User: How does this 79-residue minibinder sit on its target, a 7,8-dihydro-8-oxoguanine-triphosphatase from the Bacteroidota/Chlorobiota group?

Target: MAKKERSIRFGVYAVLKYKDKYILIQKGKGPFKGRWDLPGGKIDFGETPLQTLKREVLEETGLKLATYKLLSVEAYTFDGKNEEYHHVGVMYEAEAKGIKGLKREPDGNDSYGAEVFTKKEMRKLKLTPLAKKSFERNLSWQKQKKYTDWNRTSRLRSV

Starting design: DDDDDEQELKNLLKIKIFFKQLAAESPPEEAKMALKAMFKFFKSHGFSTKGSKRGGSSLAKQIQSQLKKAEKELKRLSN

Structure prediction before any mutation:
């Protein structure tokens, strides 16, 4: 494709949970304004992936992480009127230490705030492409991990 | 143009360095996953362990060299 600005976007994101619920942020700007996204963002110069993860989660949700584990690397391309970009996201599965201090309100800039959803509620949301892929991957990864674990270590299979 | 292509190569190099850090911070199975994802990503941009379709610029050669190093690491983790 010629004539459009082309770029690569690279960030770190959390499939962030507290107990059985998911924490998402609502985009306040950009082509996905109003859609729900994973907490996360672009790496800053000199940051490791985990430093980026912790910083972005704290900034966007107000929450600190209790646990985190690399989940997947997801990508999509966006082909809009004035730009084309390849977005790469490093996805962590993470648990919040608690829910106290959750930033629910708009920050006046890029976010309309964070909220907590059940898995069922999350599936009804208009998600950003990375959030959607991460949800689909997370469901597949959970099934894949469960199948692998049960096949390698268990006499009984669960559904 | 040449400026956009050079900027893209700089961004790709930054992303390669980030994948190296990701692999180093991860347990072996997750590190393998990260390196495999990196190879898929870079292949879509014209780079592989066998060569580059992006020409012979200094930046493209750096990316190619680092991909070859990452291939050795993936092989080590797979053994």
């Amino acid at each position: 494709m010629a004539k459009k600005e082309r770029s690569i976007r690279f960030g770190v994101y959390a499939v962030l949970k507290y107990k059985d619920k998911y924490i998402l942020i609502q985009k306040g700007k950009g082509p996905f304004k109003g859609r729900w996204d994973l907490p996360g963002g672009k790496i800053d110069f000199g940051e490791t992936p985990l430093q980026t993860l912790k910083r972005e989660v704290l900034e966007e949700t107000g929450l600190k992480l209790a646990t985190y584990k690399l989940l997947s690397v997801e990508a999509y391309t966006f082909d809009g009127k004035n730009e084309e970009y390849h977005h790469v996201g490093v996805m962590y599965e993470a648990e919040a230490k608690g829910i106290k201090g959750l930033k629910r309100e708009p920050d006046g800039n890029d976010s309309y705030g964070a909220e907590v959803f059940t898995k069922k509620e999350m599936r009804k949301l208009k998600l950003t492409p990375l959030a959607k892929k991460s949800f689909e991957r997370n469901l597949s990864w959970q099934k894949q991990k469960k199948y692998t674990d049960w096949n390698r270590t268990s006499r009984l299979r669960s559904v | 143009d040449d400026d956009d292509d050079e900027q893209e190569l700089k961004n790709l190099l930054k992303i390669k360095i980030f994948f190296k850090q990701l692999a180093a911070e991860s347990p072996p199975e997750e590190a393998k996953m990260a390196l495999k994802a990196m190879f898929k990503f870079f292949k879509s941009h014209g780079f592989s362990t066998k060569g580059s379709k992006r020409g012979g610029s200094s930046l493209a050669k750096q990316i190619q060299s680092q991909l070859k190093k990452a291939e050795k690491e993936l092989k080590r983790l797979s053994n």

Model: Two binder helices cover a largely hydrophobic patch of strands and a neighboring helix. The first sets Leu12, Ile15, Phe18 and Leu22 along target Ile8, Phe10, Pro49 and Val90. The second reaches from target Leu70 to His86. All structures and binding effects here are computed, not measured, and may be mistaken.

User: What's the predicted effect of L22W/A37L?

Model: Negative. Binder Leu22 nestles among target Pro49, Leu70, Val90 and Tyr92, and Ala37 meets target Val73. The variant has no reliable placement, perhaps because larger side chains crowd these spots.

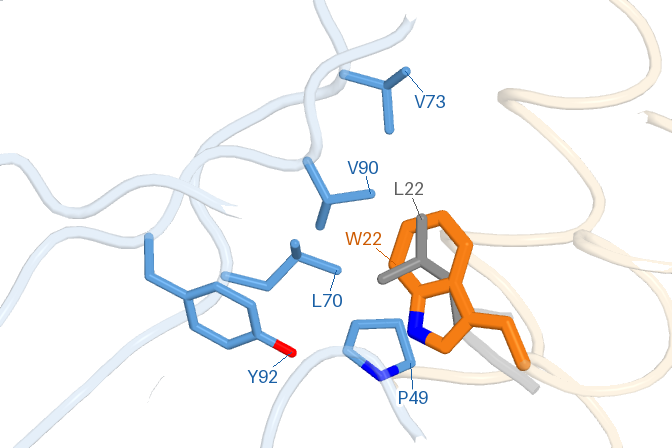
L22W near target Pro49, Leu70 and Val90, with the old side chain gray, the new one orange and target residues blue. Throughout, dashed lines are the polar contacts of just the one model drawn; the text follows the consensus of the predictions, so the two can differ.

User: Is I15L/Q21V/E25N worth pursuing?

Model: No, it is predicted to bind worse. Ile15 contacts target Ile8 and Phe10, Gln21 rests on target Pro49, and Glu25 hydrogen-bonds to target Thr48 and the Leu50 backbone. The new arrangement is uncertain, but asparagine may be too short for those bonds.

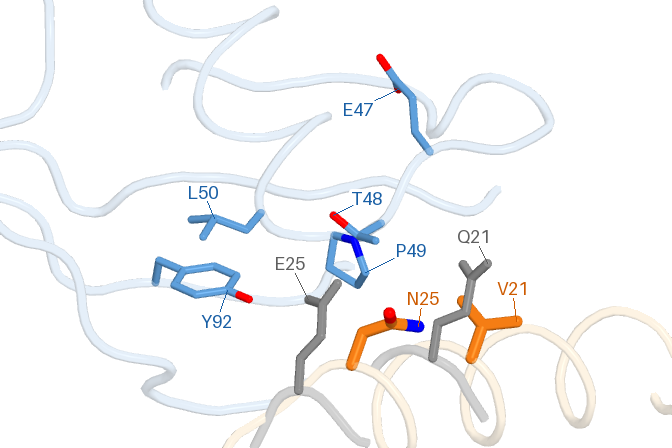
E25N and Q21V beside target Thr48, Pro49 and Leu50.

User: Is E8L/L22Y an upgrade?

Model: No, a predicted downgrade, with no dependable fit. Binder Glu8 has no lasting target contact, so suspicion falls on replacing Leu22 with a bulky, polar-tipped ring.

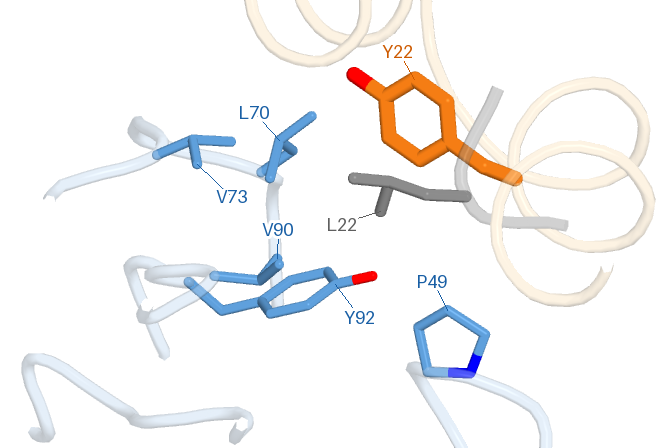
L22Y, laid onto the earlier pose, among target Pro49, Leu70, Val90 and Tyr92.

User: What is the expected outcome of N11Q/I15L?

Model: Probably much improved binding, and this becomes the working design. Asn11 has no steady partner, whereas the longer Gln11 reaches target Ser7 and Ile8 and hydrogen-bonds to the Ile8 backbone. Leu15 keeps target Phe10 but gives up Ile8, and binder Phe19 leaves Phe10. The new bond plausibly helps, though neither mutation is tested alone.

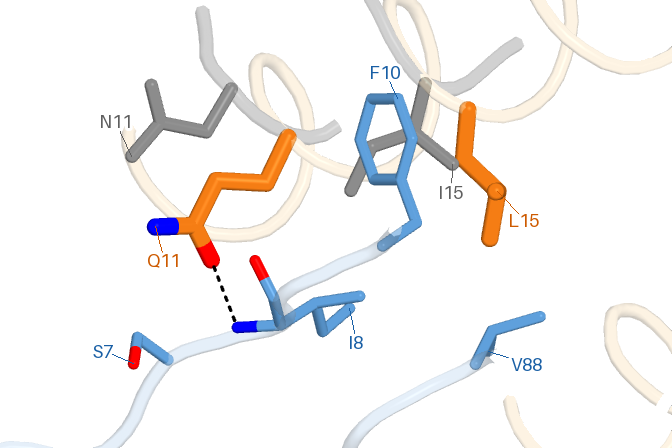
N11Q and I15L by target Ser7, Ile8 and Phe10.

User: Sort F18S/E25R: stronger binder, weaker binder or no change?

Model: A much weaker binder, as predicted, without a settled position. Phe18 spans target Phe10, Val12, Ile43, Pro49 and Val90, a greasy pocket that serine would hardly fill. Arginine also cannot accept hydrogen bonds as Glu25 does.

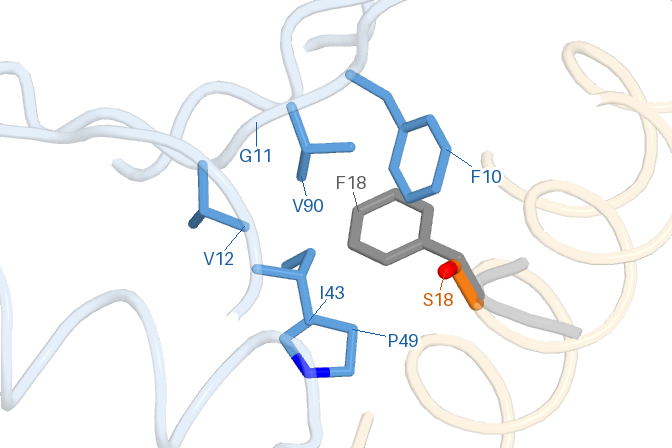
F18S, laid onto the earlier pose, facing target Phe10, Val12, Ile43, Pro49 and Val90.

User: What effect does D4E/L12Q/K14R have?

Model: Strongly negative in the prediction. In the working design, Asp4 forms a salt bridge with target Lys3, Leu12 covers target Ile8, and Lys14 leans on target Phe10. No convincing complex emerges. Both charges are preserved, so making position 12 polar may be the costliest change.

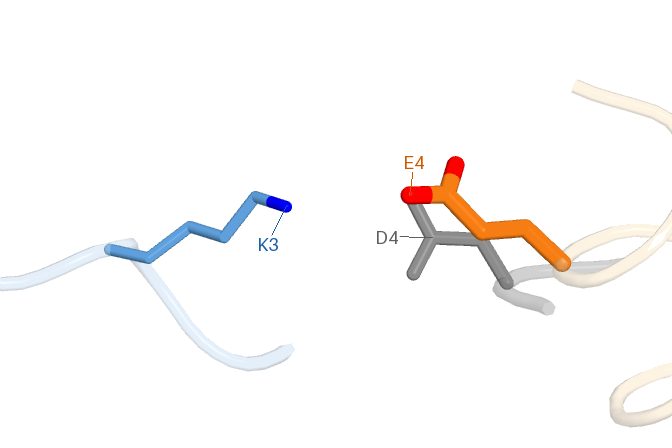
D4E near target Lys3.

User: Does F18Y/A34L merit pursuing?

Model: No, its computed binding is far worse, and its placement is unclear. Tyrosine would bring a hydroxyl into Phe18's nonpolar pocket. Ala34 only grazes target Leu70, but may lack room to grow.

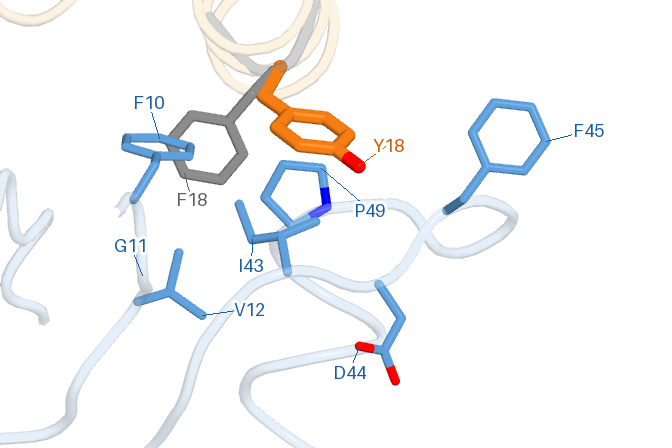
F18Y near target Phe10, Val12, Ile43 and Pro49.

User: Would E30Q/A37I/F41Y be an upgrade?

Model: No, a large predicted downgrade. Glu30 lies against target Lys69 and Leu70, hydrogen-bonding to the latter's backbone, while Ala37 meets target Val73 and Phe41 meets target His86 and Val88. With no trustworthy structure, lost charge, extra bulk and an added hydroxyl all remain suspects.

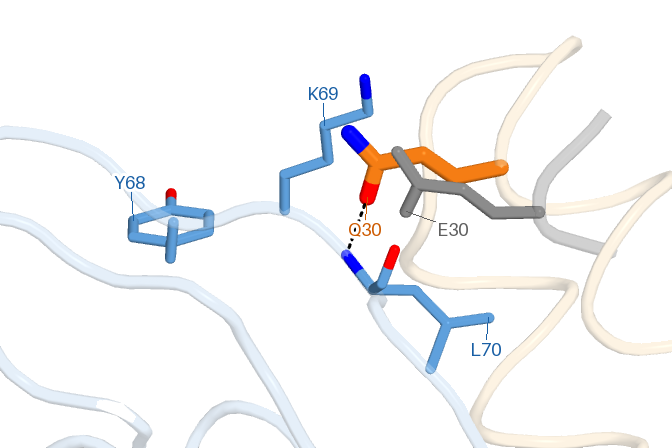
E30Q alongside target Tyr68, Lys69 and Leu70.

User: What should I expect from Q7K/H45Y?

Model: Probably improved binding, so both mutations join the working design. Gln7 has no regular partner, but Lys7 forms a salt bridge with target Glu5. His45 now only skims target Ile8 and His86, whereas Tyr45 sits against both and hydrogen-bonds to His86. Its longer reach seems to suit this partly polar edge.

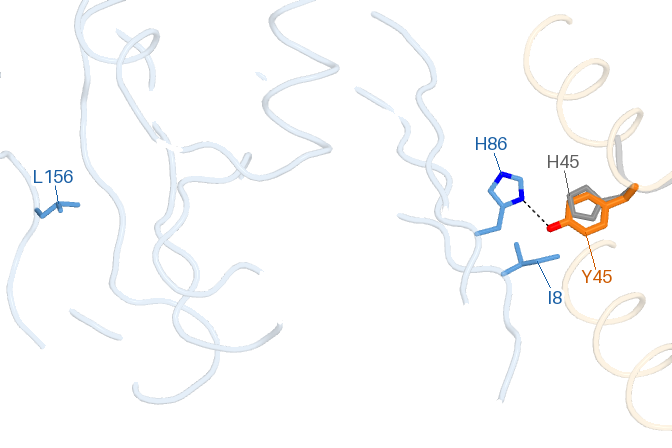
H45Y next to target Ile8 and His86.

User: Is E25M/E30S/A37I stronger, weaker or unchanged?

Model: Much weaker, by prediction, with no well-defined fit. Methionine cannot reproduce Glu25's hydrogen bonds to target Thr48 and Leu50, serine may fall short of the target Leu70 backbone, and isoleucine may crowd target Val73.

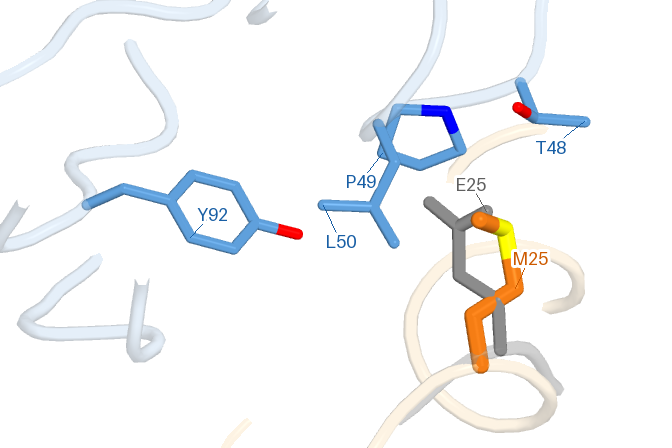
E25M beside target Thr48, Pro49 and Leu50.

User: How does K7Q/M33Q affect modelled binding?

Model: Negatively. Gln7 loses the salt bridge to target Glu5. Met33 lies across target Leu70 and Leu71, while Gln33 keeps Leu70 and trades the Leu71 packing for a backbone hydrogen bond. That bond apparently doesn't repay the losses.

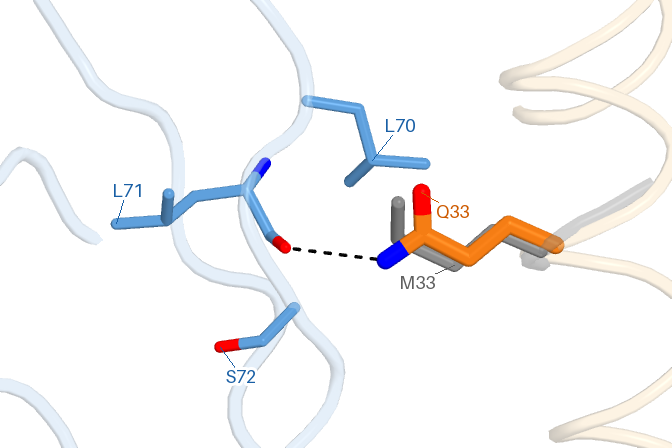
M33Q by target Leu70, Leu71 and Ser72.

User: Is the L12R/Y45H variant worth pursuing?

Model: No, it is expected to bind far worse and finds no clear seat. Arginine puts a charge where Leu12 covers target Ile8, and histidine may weaken Tyr45's hold on target Ile8 and His86. Earlier designs dock with His45, which points toward Arg12 without proving it.

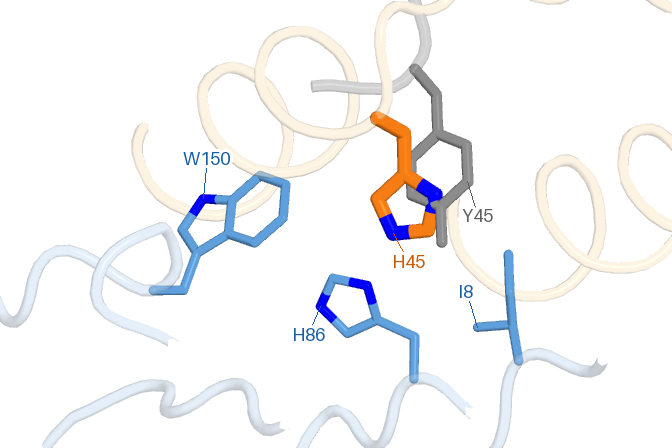
Y45H near target Ile8, His86 and Trp150.

User: Does F18L/F41H count as an upgrade?

Model: No, a steep predicted downgrade, and the binder shifts. Leu18 retains target Phe10, Pro49 and Val90 but loses Val12 and Ile43. His41 exchanges target His86 and Val88 for Ala75. Binder Gln21 and Glu25 gain packing against target Thr48, but Leu12 leaves target Ile8 and Tyr45 loses its hydrogen bond. The smaller, more polar ring at 41 may anchor that end poorly.

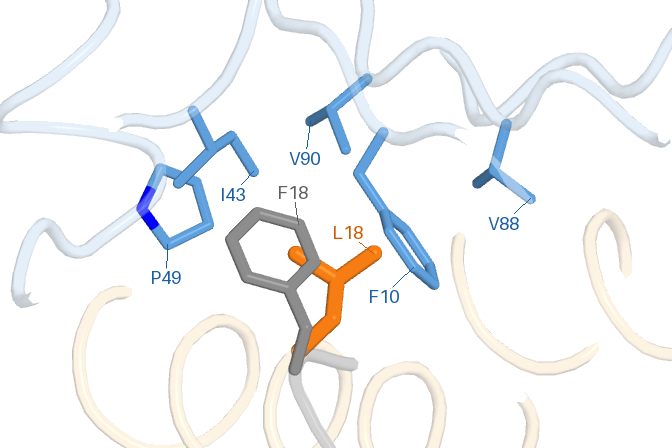
F18L, with the old binder laid onto the new pose, near target Phe10, Pro49 and Val90.

User: What is the likely outcome of D1V/L22F/Y45W?

Model: Probably greatly diminished binding, with no credible docking. Asp1 just brushes target Lys3, so the other mutations look more important. Phenylalanine may overfill Leu22's place among target Pro49, Val90 and Tyr92, and tryptophan lacks tyrosine's hydroxyl for bonding to target His86.

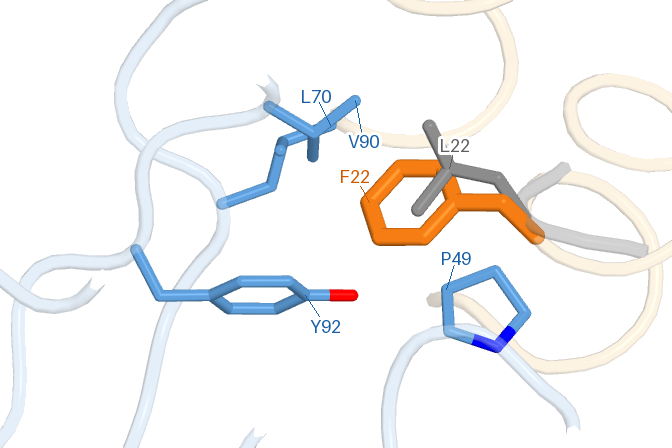
L22F, laid onto the earlier pose, among target Pro49, Leu70, Val90 and Tyr92.

User: Which bin does K14L/E30I fall in: stronger, weaker or no change?

Model: Much weaker in the model, with its position unresolved. Lys14 by now has only a glancing contact with target Phe10. Isoleucine at 30 removes a negative charge beside target Lys69 and cannot keep the side chain's bond to the target Leu70 backbone, the likelier problem.

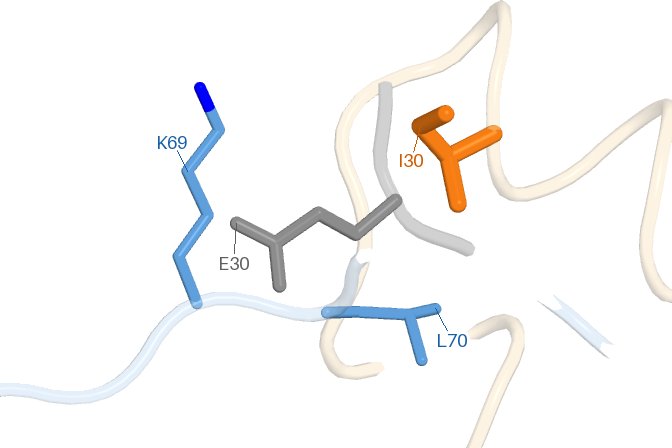
E30I against target Lys69 and Leu70.

User: What's the predicted effect of L15T/F18I/K69A?

Model: Positive, and all three mutations are kept. Thr15 touches target Phe10, as Leu15 does. Ile18 holds target Phe10 and Pro49 but gives up Val12, Ile43 and Val90. Binder position 69 stays off the interface.

Elsewhere, Gln11 gains a hydrogen bond to the target Arg6 backbone while losing its Ile8 packing, Gln21 moves from target Pro49 to Thr48, Met33 gains target Ser72, and Lys7's salt bridge disappears. The helix may settle better on smaller side chains, but the contacts don't clearly explain the gain.

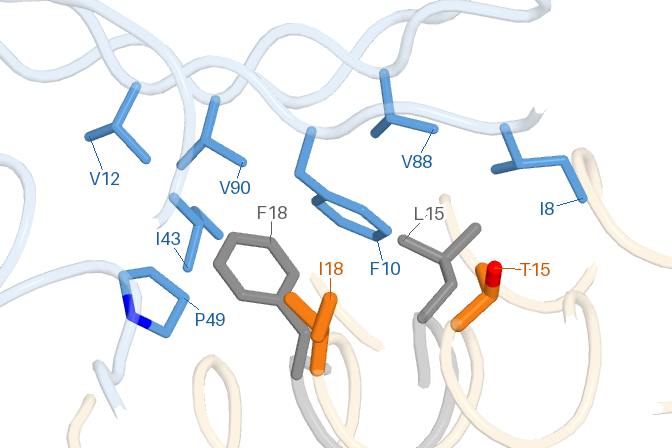
F18I and L15T near target Ile8, Phe10 and Pro49.

User: Which design comes out best?

Model: This last one, carrying Q7K/N11Q/I15T/F18I/H45Y/K69A. It has a confidently modelled interface and is predicted to bind far better than the start.

Final design: DDDDDEKELKQLLKTKIIFKQLAAESPPEEAKMALKAMFKFFKSYGFSTKGSKRGGSSLAKQIQSQLKAAEKELKRLSN

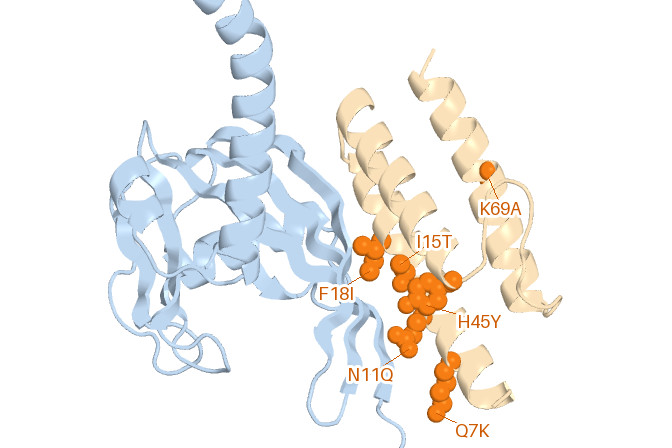
The final complex, with the target pale blue, the binder pale orange and side chains that differ from the start as orange spheres.

User: So what does this target want from a binder?

Model: The predictions favor a snug hydrophobic core: Leu12 on target Ile8, Leu22 against target Pro49, Leu70 and Val90, Met33 along target Leu70 to Ser72, a small Ala37 on target Val73, and Phe41 by target His86 and Val88. Beside target Phe10, isoleucine or phenylalanine serves at 18, and threonine or leucine at 15.

Around that core, they favor side chains long enough to hydrogen-bond: Gln11 to the target's Arg6 and Ile8 backbone, Glu25 to target Thr48 and Leu50, Glu30 to the target Leu70 backbone, and Tyr45 to target His86.

They disfavor aromatics at 22, bulk at 37, polar residues at 12, serine or tyrosine at 18, and replacing Glu25, Glu30 or Phe41. Leucine at 18 also appears in a losing variant, so hydrophobicity there is no guarantee. Every step combines mutations, which leaves each single-position preference an inference.